Antibody replacements at a helix-turn-helix surface

The starting design is an antibody Fv that sits on its target, a helix-turn-helix protein from Alphaproteobacteria, through its three heavy-chain binding loops.

Target: MTPAEISEARRTLSLTQGQLAAVMGLRGPAAISEWESGKRSPDGRSVRLIEAYLAGYRPGDWPI

Starting design: VH: QVQLLESGGGLVQPGGSLRLSCAASGFTFRFYFMSWVRQAPGKGLEWVSGINGGGGKIYYADSVKGRFTISRDNSKNTLYLQMNSLRAEDTAVYYCARAGNTDLSDFRLSYWGQGTLVTVSS VL: QSVLTQPPSASGTPGQRVTISCSGSSSNIGRGYVSWYQQLPGTAPKLLIYKNNERPSGVPDRFSGSKSGTSASLAISGLQSEDEADYYCSAWDSSLNAGVFGGGTKLTVL

The predicted pose of the binder on its target:
């Protein structure tokens, strides 16, 4: 998943960087920002979790 | 640039079948909920069917349930509509449309193709 | 019959404000967001308003939307001749598990 694809995925989920970080169990938006800038790559588990969200999976803390 | 191009429309007799295709480009196709929307000549818009990015959630308007099947091939960036047991009232321009997000409570179709005409007539 | 109810027509003169209503139910407009579409003659529909009152990039701010209860309204201020088109409201219906549209409103600029 490329930096541009991560940004696209987040936007189609209608989440801010902070909201995506929260539902993924990350400490804050910095990890998402680094993925979207290409400074760091997400691990395979993070990619699979984003893909699960795109497929409709919603953890209990999903923002309304 | 987001592009959606429908094909496969034509003239068919009642009871016949057609398969529509929608070629998608300019975006990551597997990320998006996709819909078919139709418009009979001189009439309004009617939502027909929708499918989520992974293909695991599929929805139909009551008017087409049991006769139409939506599907997608994410390796080919293509959305399909298999239309069986066609009736005169299925005559319409069929549009392929991409949703703006995956949240159906925020239902919006952000990009549309130019449509393909299906005529069901004896 | 369309699930959402719109007046079949509306009209105004250049510079005026025109509103188009959209009436739904608790299973659609009462539960989620409304979107609006403009369809110019001979063309595909175009998203005009989403999330009740948000405009996509490129849509002039003279187009606005609102929602109250199970009803929604599209307003066009500073009416121009190029606004002559068909306008559709839309929402998701949780009872039907389907997208729904209004019957459309033909706007004439006099």
């Amino acid at each position: 998943m490329t930096p541009a694809e991560i940004s696209e995925a987040r936007r189609t989920l209608s989440l801010t960087q902070g909201q995506l970080a929260a539902v993924m169990g990350l400490r804050g938006p910095a990890a998402i920002s680094e993925w979207e800038s290409g400074k760091r790559s997400p691990d395979g588990r993070s990619v699979r979790l984003i893909e699960a969200y795109l497929a409709g999976y919603r953890p209990g803390d999903w923002p309304i | 640039q987001v592009q959606l191009l429908e094909s496969g429309g034509g003239l068919v007799q009642p009871g016949g079948s057609l398969r529509l295709s929608c070629a998608a480009s300019g975006f990551t196709f597997r990320f998006y909920f996709m819909s078919w929307v139709r418009q009979a000549p001189g009439k309004g818009l009617e939502w027909v069917s929708g499918i989520n990015g992974g293909g695991g959630k599929i929805y139909y308007a009551d008017s087409v349930k049991g006769r139409f099947t939506i599907s997608r091939d994410n390796s080919k960036n293509t959305l399909y509509l298999q239309m069986n047991s066609l009736r005169a009232e299925d005559t319409a321009v069929y549009y392929c449309a991409r949703a703006g997000n995956t949240d159906l409570s925020d239902f919006r179709l952000s990009y549309w193709g130019q449509g393909t005409l299906v005529t069901v007539s004896s | 019959q369309s699930v959402l109810t719109q007046p079949p027509s509306a009209s105004g003169t250049p510079g005026q404000r025109v509103t188009i209503s959209c009436s739904g139910s608790s299973s659609n407009i009462g539960r989620g967001y409304v979107s609006w579409y403009q369809q110019l003659p001979g063309t595909a529909p175009k998203l005009l308003i989403y999330k009740n009152n948000e405009r996509p990039s490129g849509v002039p701010d003279r187009f606005s939307g609102s929602k109250s209860g199970t009803s929604a309204s599209l307003a066009i201020s500073g009416l121009q001749s190029e606004d002559e088109a068909d306008y559709y409201c839309s929402a998701w219906d949780s009872s039907l598990n389907a997208g729904v549209f209004g019957g459309g409103t033909k706007l004439t600029v006099l």

HC and LC denote the heavy and light chains, each numbered sequentially. HC F31 rests against target M1, E5, E8, A9 and L54, while HC T28 and Y32 hydrogen-bond to target E8. Further hydrogen bonds link HC N52, N101 and T102 to the target. Every structure and effect on binding here comes from computation, not experiment.

1. Does HC Y32→K/N52→V make this binder stickier? In the start, which is the first reference, HC Y32 lies against target E8 and T12, and HC N52 hydrogen-bonds to the backbone of target A55. No, it is predicted to be far less sticky. No reliable pose emerges, but losing both a ring and an amide plausibly removes two anchors.

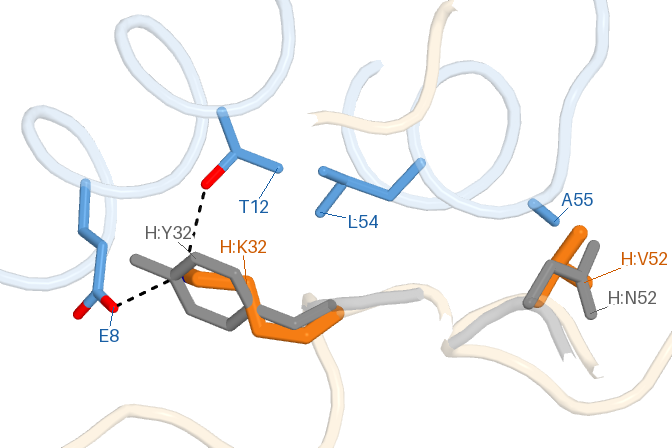
HC Y32→K/N52→V, with old side chains gray, new ones orange, and target E8, T12, L54 and A55 blue. Only one of the repeated predictions is pictured each time, with dashes for its possible hydrogen bonds; a bond that most other predictions lack is treated as absent in the text.

2. What does HC N101→Y do to the interaction? The asparagine touches target T12 and hydrogen-bonds to target S14. It loosens the predicted interaction. The new pose is uncertain, though a bulky ring may fit poorly there.

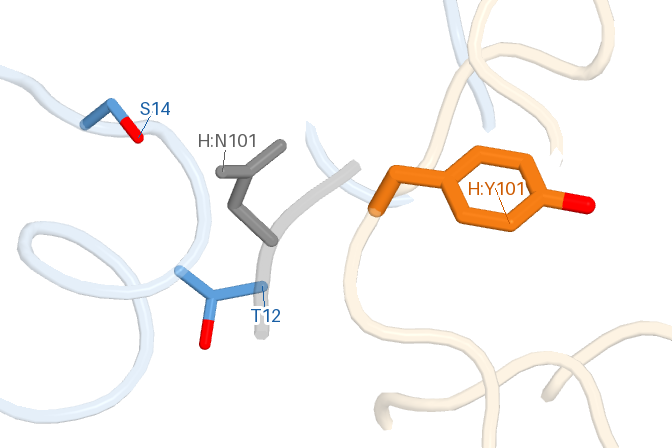
HC N101→Y beside target T12 and S14.

3. Is HC G100→E/S105→G an upgrade? HC G100 grazes target T12, and HC S105 has no lasting contact. Yes, it is a predicted upgrade and becomes the reference. HC E100 hydrogen-bonds to target T12 through its own backbone, so loop shape may matter more than the added charge.

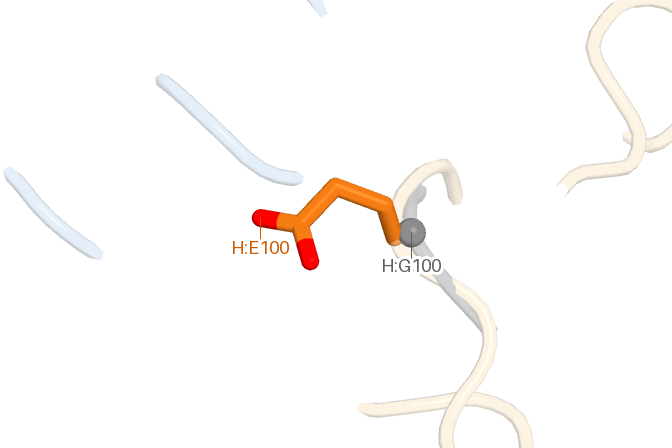
HC G100→E, with no target residue near enough to draw.

4. Does binding rise after HC G53→S/G54→L/K57→N? Neither glycine holds the target, and the lysine only brushes target G56. Yes, predicted binding rises, and this variant becomes the reference. HC S53 hydrogen-bonds to the backbone of target L54 and A55, HC L54 and F33 meet target A55, and HC N57 makes no steady contact. HC R30 also gains a salt bridge to target E5, and HC Y32 a hydrogen bond to target T12. The new hydroxyl may help seat the binder at this helix end.

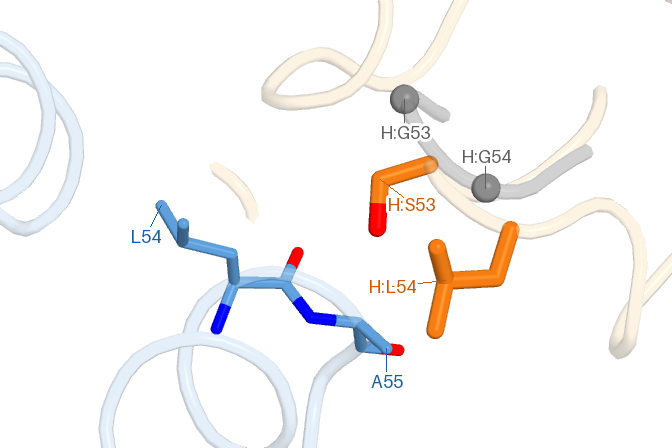
HC G53→S/G54→L beside target L54 and A55.

5. Does HC T102→P/LC R31→S make the binder stickier? HC T102 touches target L54 and hydrogen-bonds to target R58 and the target Y53 backbone, while LC R31 has no stable contact. No, it is predicted to be about equally sticky, so the reference stays. Proline rests on target T12 and L54, HC T28 reaches target E5, and HC F33 leaves target A55. New packing may offset the lost hydrogen bonds.

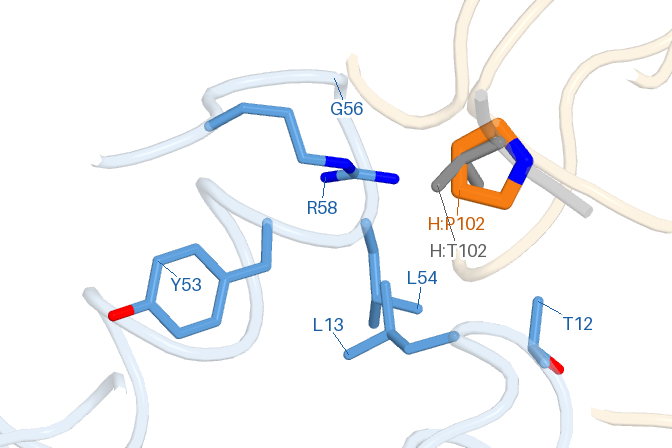
HC T102→P among target T12, Y53, L54 and R58.

6. What does HC L54→S/T102→P do to the interaction? The leucine leans on target A55, and the threonine still engages target Y53, L54 and R58. It tightens the modelled interaction, giving a new reference. HC S54 only skims target A55, and the other contacts change as in variant 5. Either the smaller, polar serine helps or the earlier LC replacement masked a benefit of proline.

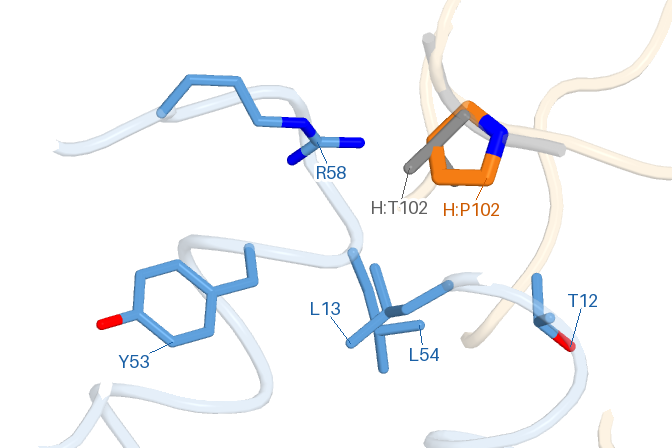
HC T102→P with target T12, L13, Y53, L54 and R58.

7. Is HC S110→L an upgrade? The serine has no lasting target contact. Yes, it is a computed upgrade and is carried forward. Leucine also stays off the target, but HC D103 gains a salt bridge to target R58, suggesting an indirect effect on the loop's position.

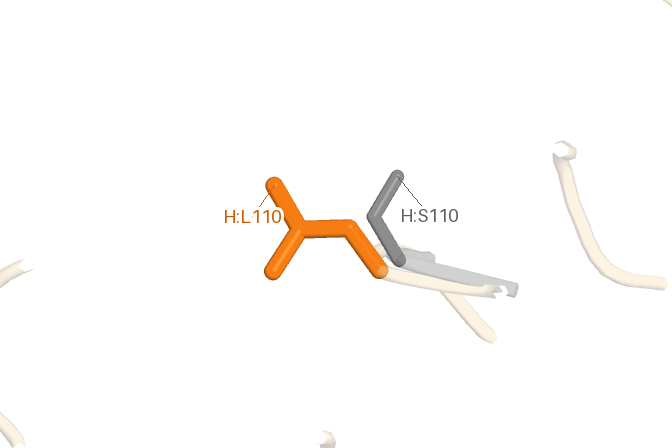
HC S110→L, with no target residue close enough to show.

8. Does binding rise after HC F27→L/T28→I? HC F27 grazes target E8, while HC T28 touches target E5 and hydrogen-bonds to target E8 through both backbone and side chain. No, predicted binding falls sharply. HC L27 loses contact, and HC I28 meets both glutamates without hydrogen bonds. The pose shifts: HC F33 regains target A55, but links to target T12 and R58 are lost. A hydrophobic group probably substitutes poorly for a hydroxyl beside a carboxylate.

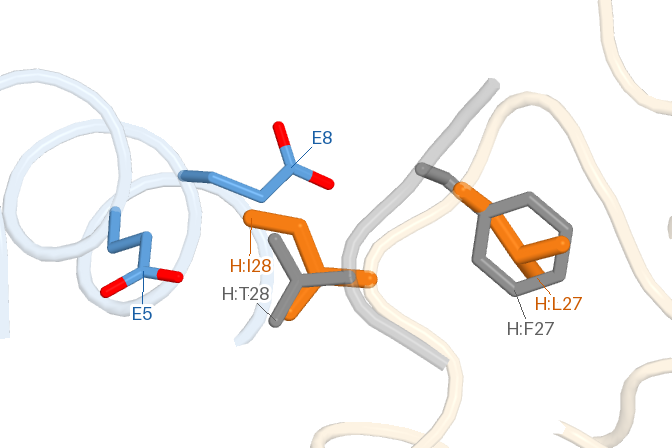
HC F27→L/T28→I beside target E5 and E8.

9. Does HC S53→T/HC P102→T/LC S94→N make the binder stickier? HC S53 bonds to the backbone of target L54 and A55, HC P102 rests on target T12, and LC S94 holds nothing. No, it is predicted to be less sticky. HC T53 keeps the bonds, HC T102 hydrogen-bonds to target T12 and R58, and LC N94 stays unengaged. Losses elsewhere, including the HC D103 salt bridge and the HC Y32 bond to target T12, may outweigh the gains.

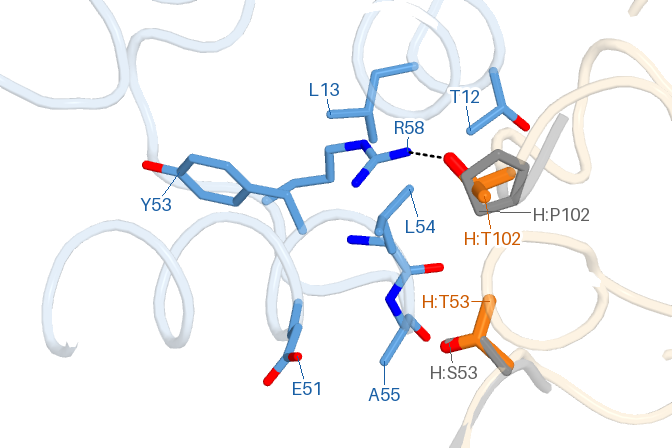
HC S53→T/P102→T with target T12, L54, A55 and R58.

10. What does HC S53→G/D103→E do to the interaction? The serine bonds to the target backbone, and the aspartate pairs with target R58. It greatly loosens the predicted interaction. Glycine makes no steady contact, glutamate scarcely meets target R58, and HC N52 loses its bond to target A55. Keeping the negative charge seems insufficient when its reach changes.

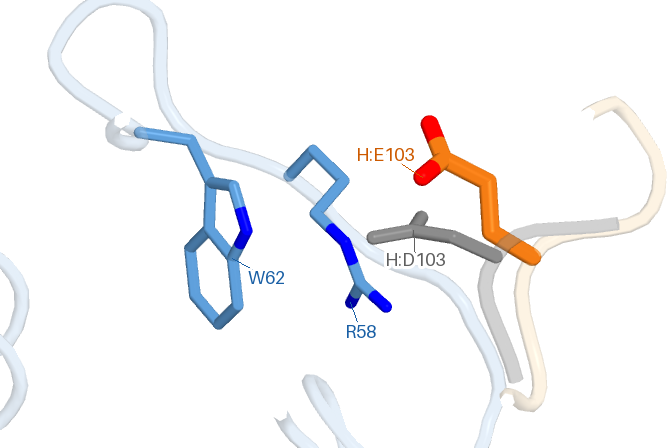
HC D103→E beside target R58 and W62.

11. Is HC R30→F/N101→S/D103→S an upgrade? HC R30 and D103 form salt bridges with target E5 and R58 respectively, and HC N101 brushes target T12 and S14. No, it is a large predicted downgrade. There is no dependable pose, but removing both charged partners is a likely cause.

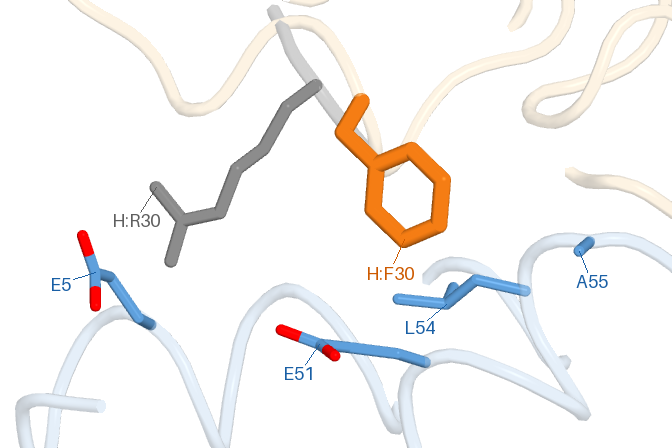
HC R30→F with target E5, E51, L54 and A55.

12. Does binding rise after HC F31→Y/N52→E/S53→Q? The phenylalanine covers the patch around target A9 and L54, and the other two bond to the target backbone. No, computed binding falls steeply. The pose is unresolved, though longer polar side chains may crowd the helix end, and tyrosine's hydroxyl may be costly to bury.

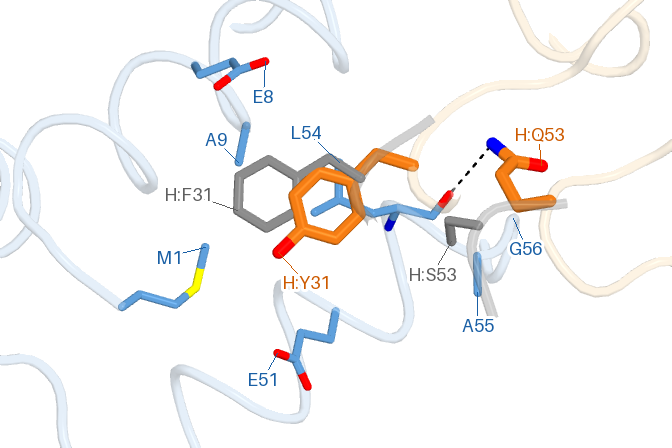
HC F31→Y/S53→Q with target M1, E8, A9, L54 and A55.

13. Does HC E100→Q/P102→T make the binder stickier? In the reference, the glutamate grazes target T12 and the proline rests on it. No, it is expected to be less sticky. HC Q100 bonds to the target T12 backbone and HC F33 meets target A55, but HC T102 has no steady contact and HC Y32 loses its bond to target T12. As in variant 9, giving up proline's rigidity may unsettle neighboring contacts.

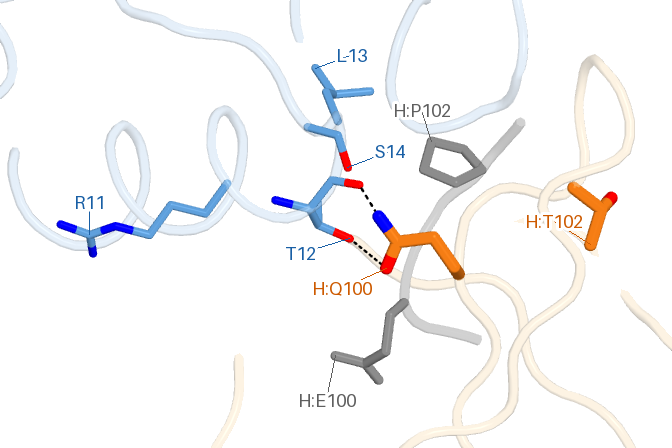
HC E100→Q/P102→T near target R11, T12, L13 and S14, with the old binder laid onto the new pose.

14. What does HC N52→Y/S53→T do to the interaction? Both old residues hydrogen-bond to the backbone around target A55. It loosens the modelled interaction greatly. Both new residues touch target A55, and tyrosine also reaches target G56, but the hydrogen bonds and the HC D103 salt bridge disappear. Packing apparently cannot replace polar partners for this stretch of backbone.

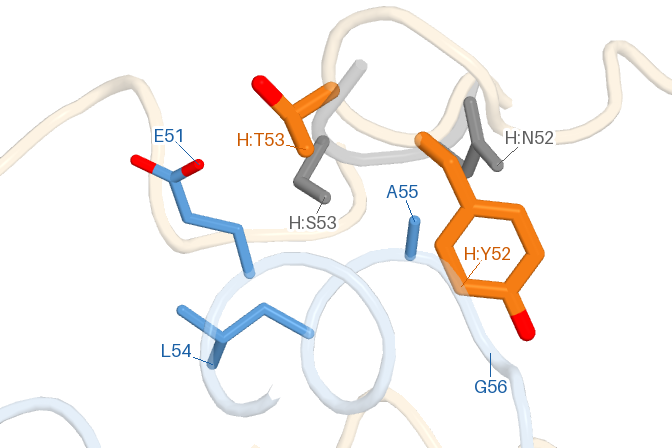
HC N52→Y/S53→T beside target E51, L54, A55 and G56.

15. Is HC N52→D/N101→R an upgrade? HC N52 bonds to the target A55 backbone, and HC N101 skims target T12 and S14. No, it is a major predicted downgrade. Aspartate, lacking the amide's hydrogen-bond donor, only grazes target A55. Arginine bonds to target S14 but lies near target R58, which probably repels it, and HC P102 leaves target T12.

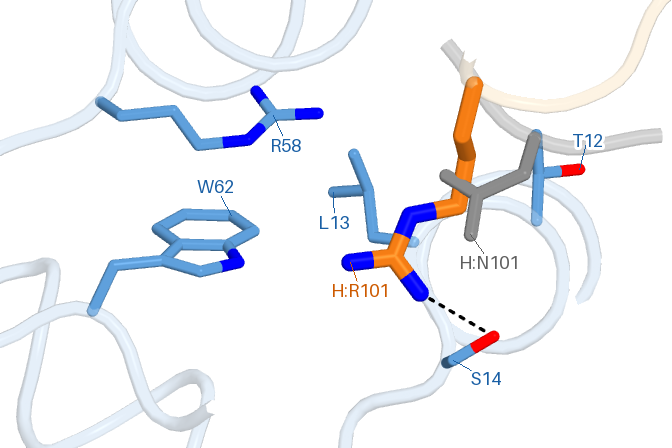
HC N101→R with target T12, S14, R58 and W62.

16. Does binding rise after HC P102→I? The proline sits against target T12. No, predicted binding falls. Isoleucine lies against target L54 and R58 instead. This lone replacement suggests that proline's shape or backbone restraint serves better than hydrophobic bulk.

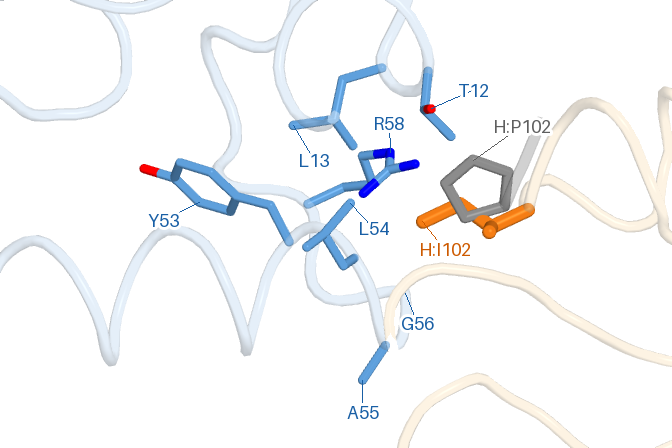
HC P102→I among target T12, L54 and R58.

17. Does HC Y32→Q/R98→Q/R108→K make the binder stickier? HC Y32 both covers and hydrogen-bonds to target E8 and T12, HC R98 has no lasting contact, and HC R108 brushes target S14. No, it is predicted to be far less sticky. HC Q32 keeps only the bond to target T12, and the other two hold nothing. The pose shifts, bringing HC L104 onto target R58 but costing contacts from HC T28, P102 and D103. Losing the ring may contribute, as may altered loop support.

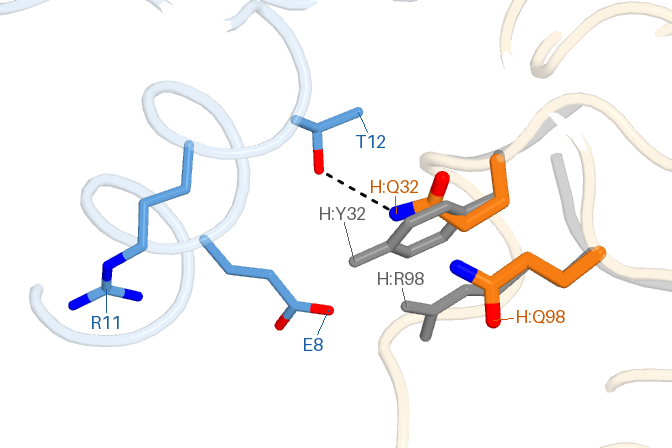
HC Y32→Q/R98→Q beside target E8, R11 and T12.

The best design is variant 7, predicted to bind far better than the start, with a confidently modelled interface. It carries HC G53→S/G54→S/K57→N/G100→E/T102→P/S105→G/S110→L.

Final design: VH: QVQLLESGGGLVQPGGSLRLSCAASGFTFRFYFMSWVRQAPGKGLEWVSGINSSGGNIYYADSVKGRFTISRDNSKNTLYLQMNSLRAEDTAVYYCARAENPDLGDFRLLYWGQGTLVTVSS VL: QSVLTQPPSASGTPGQRVTISCSGSSSNIGRGYVSWYQQLPGTAPKLLIYKNNERPSGVPDRFSGSKSGTSASLAISGLQSEDEADYYCSAWDSSLNAGVFGGGTKLTVL

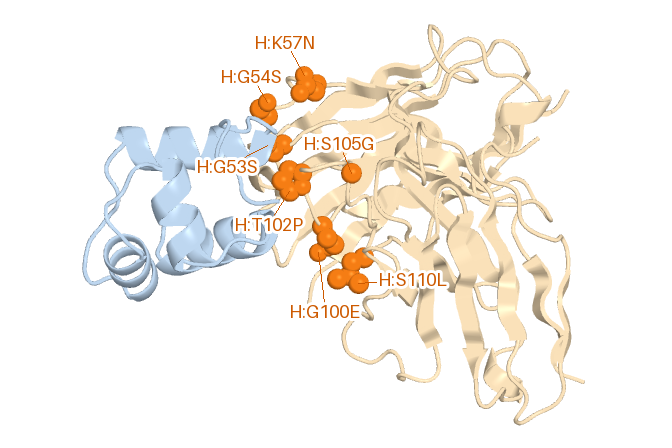
The final complex, with the target pale blue, the binder pale orange and side chains that differ from the start as orange spheres.

What does this target want from a binder? Along the target helix bearing E5, E8 and T12, the predictions favor a hydroxyl at HC 28, a positive charge at HC 30, phenylalanine at HC 31 and tyrosine at HC 32. For the backbone of target L54 and A55, they favor small hydrogen-bond donors, HC N52 and S53. They also favor HC P102 against target T12 and HC D103 opposite target R58, apparently helped from a distance by HC L110.

The predictions disfavor removing those rings or salt bridges, enlarging HC 52 or 101, placing isoleucine at HC 28 or 102, and bringing positive charge near target R58. Most of these preferences are inferred from combined replacements, and only those at HC 101, 102 and 110 have support from a replacement made alone.